The target is a DUF5655 domain-containing protein from unclassified Acidobacteriota, and the sequence shown may be just one of its domains. The binding site is a face of strands bordered by loops.

Target: MAGRECHHCHEWIEEGAAHDCWTTTEAALTEDLSDDLRDAWERLRETAAAFGDQRIYASGTAIMFSRQSCYFFVRPRRSHLQVCVFLDRAVRAPQVRRVERKSASKLANIIHVRHRDEVEPPITDWLREAYDLPDKLAARAAKPTTRRKSRTKGTGRRVSRG

Starting design, a helical minibinder of 71 residues: DEFERYKHMSLEQLKQLLIDLVFAAALEHGNVEEILEEIKSRISKIKGDSEESKRKVFDIGKSFMRRIRRR

In silico complex, binder last:
Amino acid sequence: MAGRECHHCHEWIEEGAAHDCWTTTEAALTEDLSDDLRDAWERLRETAAAFGDQRIYASGTAIMFSRQSCYFFVRPRRSHLQVCVFLDRAVRAPQVRRVERKSASKLANIIHVRHRDEVEPPITDWLREAYDLPDKLAARAAKPTTRRKSRTKGTGRRVSRG
Amino acid sequence: DEFERYKHMSLEQLKQLLIDLVFAAALEHGNVEEILEEIKSRISKIKGDSEESKRKVFDIGKSFMRRIRRR
């Protein structure tokens, strides 16, 4: 009797029953956002979409921004947007609440955004860094190491450091 | 059939989507590394781009999301 219809799979979901449908929409995930959080979300989405080619998926509880793989995602919450940025480093900044390892090479930097005014540097710089990471790694692998690696290898720097 | 929405993805795209979804959910419950290793292990055994393989991966994803949400 009490319950609702899932707007994705159209199954009736009784009040309190578990429902495992992970198919969702951006609209569904953002429909309960406060005006401030919705404004922040819209600015965040517009900023990220402008970086270049990517796929944006709404699935489960999160909106995923994917290039070759997900470079960040957003989980709308009642009091904030949880923004998870995948970088090859841990960002040391007051905005970063938590760092979790995703793989041998990537760390998730978890940030809470509460207002559109937070959607600016340094957060937007980190999103761009995450978007550009594949290009950065490719450029690093192709670039000759002219200043730091080959020239300074175990030589006169010891005399000058000492 | 919820899977129909994802049939167009390659198997690797679907695996990556699944890992990302499970990671996002696991952040709520504090067992991130353990859960990620488990799902990666389960889906790494599945090969090929057949509908059957993709459906297996999809079903594994639903199982993990159910487990995480019950916490």

All structures and outcomes here come from computer prediction, and real binding may differ. Each design changes the binder and is compared with the template, the best design up to that point.

Q: Binder E33, in helix 3, just grazes target R101. How does E33K fare?

A: It comes out ahead in the prediction and becomes the template. K33 has no lasting target contact, although binder D20 gains a hydrogen bond to the backbone of target C70. Any benefit is probably indirect.

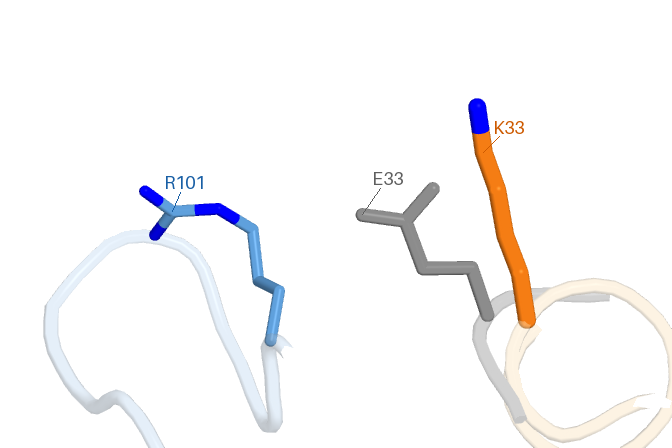
E33K near target R101, with the old side chain gray, the new one orange and target residues blue. Here and below, any dashes link polar atoms that lie close in one sampled model; the discussion ignores those that don't recur across predictions.

Q: Binder G61, in helix 4, brushes target W22. What does G61P do?

A: Predicted affinity is lower, and G61 stays. Proline rests against W22, but binder L18 loses its contact with that ring. Lacking a backbone NH, proline may also distort the helix.

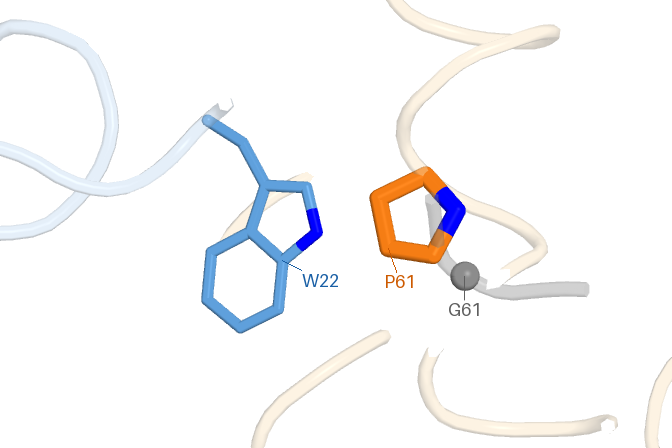
G61P beside target W22.

Q: In helix 2, binder F23 sits among target F73, F86, E100, K102 and A108, while A24 touches target F73 and hydrogen-bonds through its backbone to R75. What about F23D+A24Q?

A: The pair is predicted to be very damaging and is dropped. No reliable binding pose emerges. Aspartate probably suits the largely nonpolar pocket poorly, and glutamine may crowd its neighbours, but their effects cannot be separated.

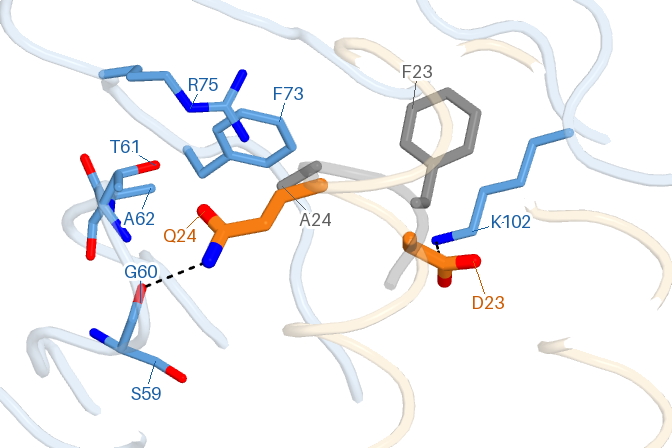
F23D+A24Q with target residues including S59, T61, F73, R75 and K102.

Q: Binder L21, in helix 2, lies against target W22, S59 and M64. How does L21Q compare?

A: Predicted affinity is higher, so Q21 joins the template. Glutamine touches W22, Y57 and S59 on the target and hydrogen-bonds to S59. Its amide likely suits this partly polar patch better than leucine does.

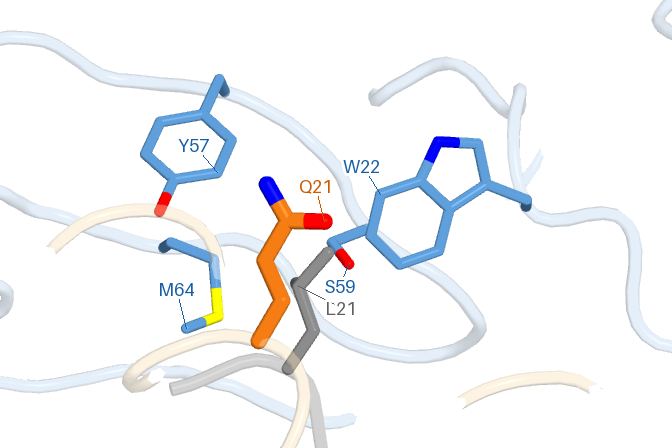
L21Q among target W22, Y57, S59 and M64.

Q: Binder L17, in helix 2, leans on target Y57. What happens with L17F?

A: This design comes out behind in the prediction, and leucine is kept. F17 reaches both W22 and Y57 on the target, but binder Q21 loses its packing against target Y57 and S59. The larger ring may displace a useful neighbour.

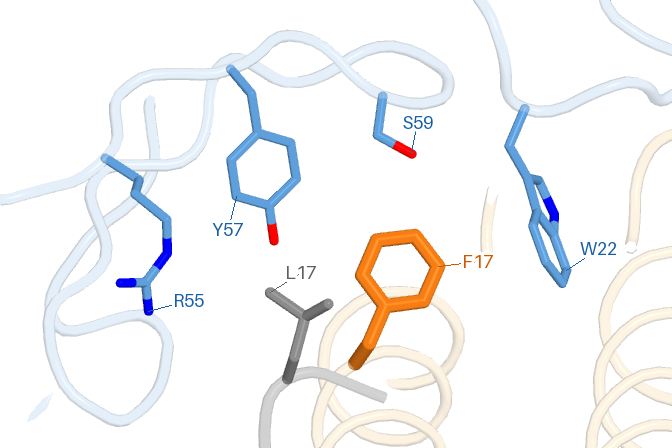
L17F with target W22, R55, Y57 and S59.

Q: In helix 2, binder D20 hydrogen-bonds to the backbone of target C70 and forms a salt bridge with target K102. Binder F23 contacts target F86, K102 and A108. How does D20E+F23L do?

A: Predicted affinity is much lower, and the template stands. The pose shifts: E20 keeps the salt bridge but loses the hydrogen bond, and L23 touches target F73 and F86. Either the longer acid or the smaller hydrophobic group could spoil the fit.

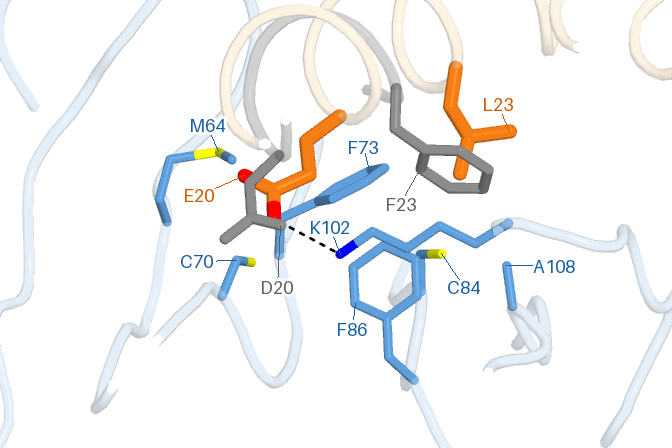
D20E+F23L with target residues including C70, F73, F86 and K102.

Q: Binder F58, in helix 4, rests on target W22. What is the effect of F58V?

A: It is predicted to be tolerated, with no clear gain, and is not adopted. Valine makes no consistent target contact, which suggests that this aromatic pairing contributes little.

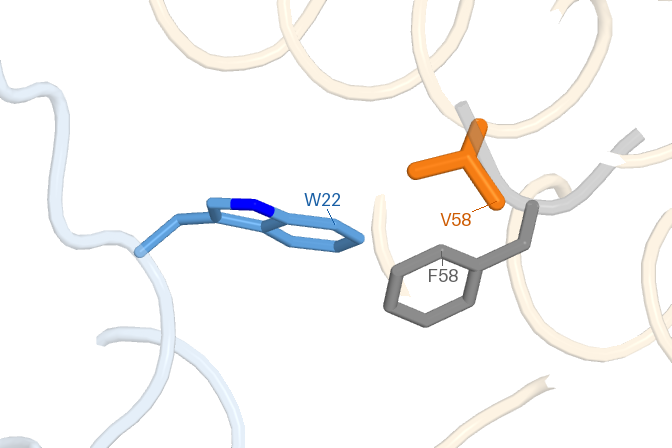
F58V near target W22.

Q: Binder D20 engages target C70 and K102. Further along helix 2, E28 lies against target R75 and forms salt bridges with R75 and R77. Where does D20A+E28D land?

A: It comes out far behind in the prediction and is set aside. D28 keeps its salt bridges, whereas A20 only skims target M64. Losing the polar bonds of binder D20 is a plausible cause, though the shorter acid at 28 may contribute.

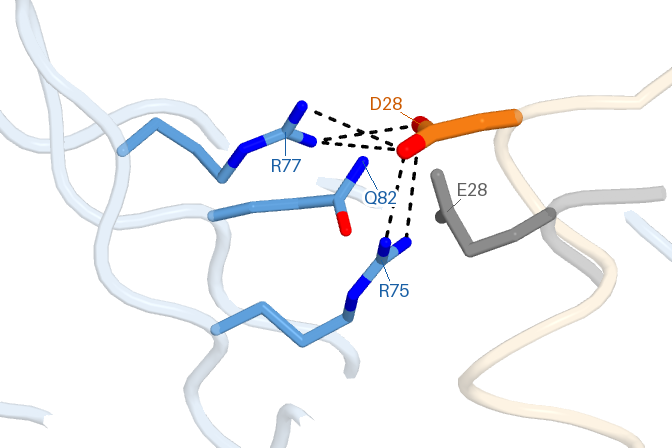
E28D with target R75, R77 and Q82.

Q: Binder Q21 touches target W22, Y57 and S59, hydrogen-bonding to the serine. What follows from Q21W?

A: The change is predicted to be damaging, so glutamine remains. Tryptophan keeps the same partners and a hydrogen bond to S59, but binder A24 loses contact with target M64. The site seems to prefer a slim polar side chain to a bulky ring.

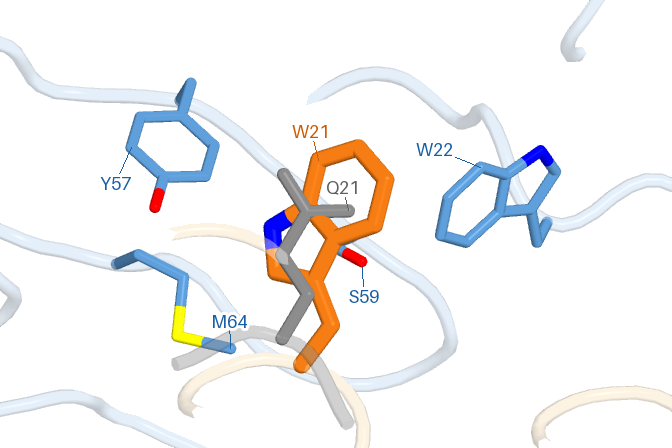
Q21W among target W22, Y57, S59 and M64.

Q: Binder D20 bonds to target C70 and K102. L27, also in helix 2, touches target R98 and E100, with a backbone hydrogen bond to R98. How does D20W+L27W fare?

A: Predicted affinity falls steeply, and neither change is kept. The binder has no dependable placement on the target. The large rings may not fit, and tryptophan cannot replace aspartate's charge.

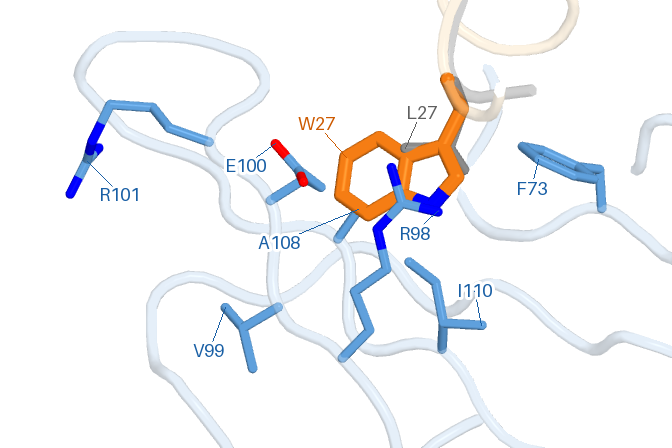
L27W laid onto the earlier design's pose, with target residues including F73, R98, E100 and I110.

Q: Binder D20 and E28 pair with target K102 and with R75 and R77, respectively. What does D20S+E28M bring?

A: It is predicted to be severely damaging and is discarded. The binding pose becomes uncertain. Neutralizing both acids probably removes the charge pairing that orients helix 2, though each one's share is unknown.

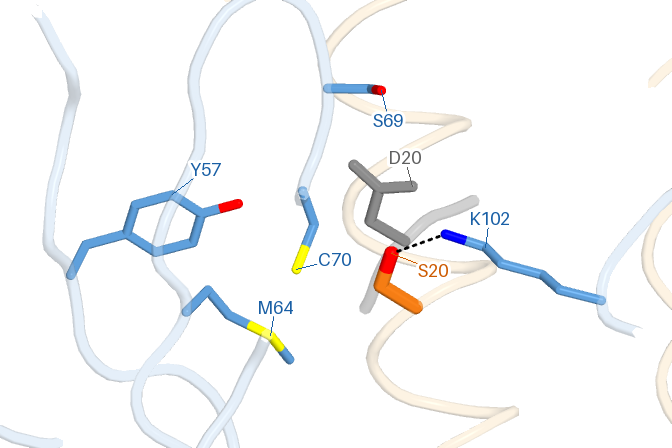
D20S with target Y57, M64, S69, C70 and K102.

Q: Binder R69, in helix 4, has no persistent target contact. What about R69Y?

A: It comes out about level in the prediction, and R69 stays. Tyrosine touches target H8, C21, W22 and G60, with a backbone hydrogen bond to H8. Meanwhile binder L18, Q21 and F58 lose contact with target W22, so gains and losses may cancel.

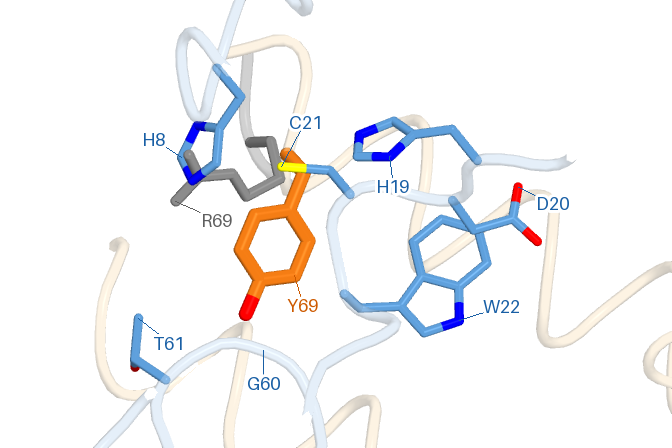
R69Y with target residues including H8, C21, W22 and G60.

Q: Binder D20 links to target C70 and K102, and M65, in helix 4, lies on target W22. How does D20V+M65D compare?

A: Predicted affinity is lower, leaving the template unchanged. V20 nestles against target M64, C70 and F73 without the polar bonds, and D65 hardly reaches target W22. Nonpolar contact may partly make up for losing aspartate, but neither change is tested alone.

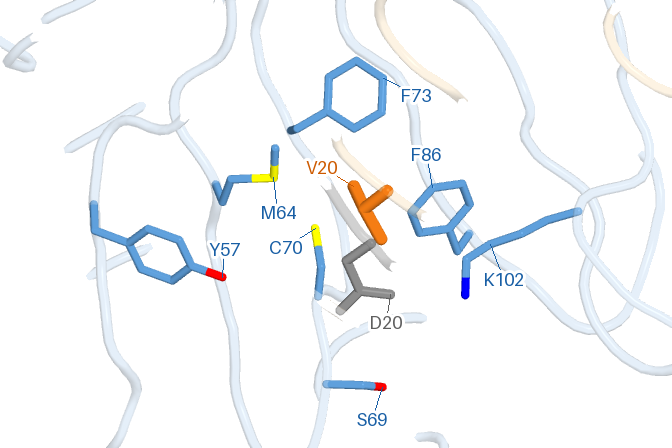
D20V with target residues including M64, C70, F73 and K102.

Q: In helix 2, binder Q16 touches target S69 and L18 touches target W22. What happens with Q16E+L18D?

A: The pair is predicted to be advantageous and enters the template. E16 stays against S69, while D18 has no regular target contact. Added negative charge may suit the basic residues around the site, but no new salt bridge supports this, and neither change can be credited alone.

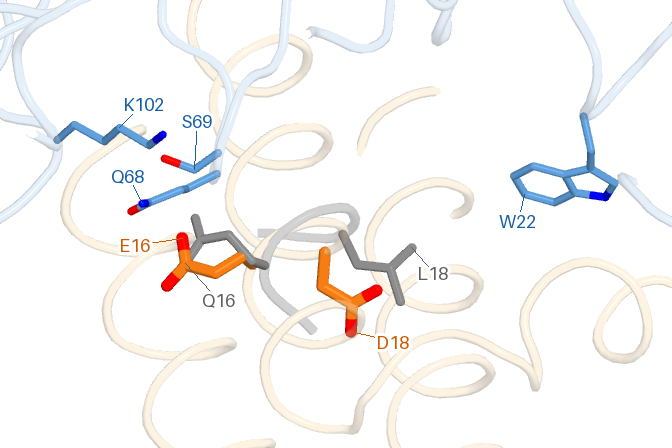
Q16E+L18D with target W22, Q68, S69 and K102.

Q: Binder E2, in helix 1, grazes target W22, and N31, in helix 3, makes no stable target contact. How does E2Q+N31V do?

A: This design comes out ahead in the prediction, and both changes are carried forward. Q2 lightly brushes target E11, W22 and T23, and V31 stays off the interface. Binder F23 gains contact with target E100, and binder E28 with target T61. Helix 2 may settle better, though the changed residues' own contacts explain little.

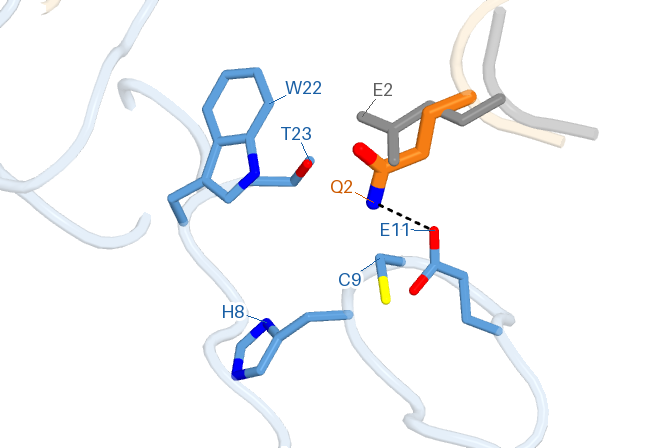
E2Q with target H8, C9, E11, W22 and T23.

Q: Binder E16 sits against target S69, and K62, in helix 4, against target W22. What is the result of E16W+K62W?

A: Predicted affinity is far lower, and the template is retained. No convincing pose is found. Either tryptophan could crowd the loop it faces, and losing the charges may also matter.

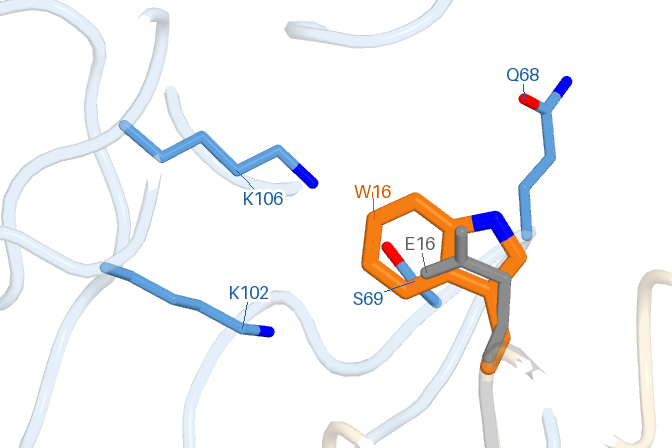
E16W laid onto the earlier design's pose, with target Q68, S69, K102 and K106.

The best design overall carries E2Q+Q16E+L18D+L21Q+N31V+E33K. It comes out far ahead of the start in the prediction, with a confidently modelled interface.

Final design: DQFERYKHMSLEQLKELDIDQVFAAALEHGVVKEILEEIKSRISKIKGDSEESKRKVFDIGKSFMRRIRRR

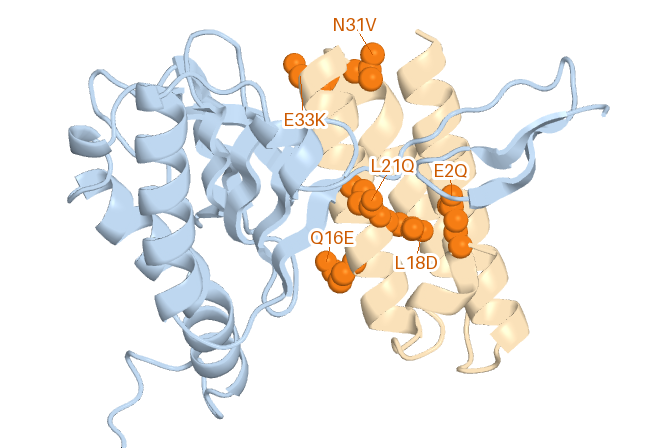
The whole final complex, with the target pale blue, the binder pale orange and side chains that differ from the start as orange spheres.

The predictions favor an interface carried by binder helix 2. They keep a short acid at 20 for target C70 and K102, an aromatic ring at 23 against target F86 and A108, and a small residue at 24 beside target M64 and F73. They also keep leucine at 27 against target E100 and I110, and glutamate at 28 for target R75 and R77. These preferences rest on paired changes, so their individual weights are uncertain.

Single changes favor a slim hydrogen-bonding side chain at binder 21, facing target S59, and leucine over phenylalanine at 17, beside target Y57. Helix 4 contacts with target W22 appear more adaptable, and extra contact there brings no predicted gain by itself. The predictions argue against proline within helix 4, bulky rings added along helix 2, and removing the acids that meet the target's lysine and arginines.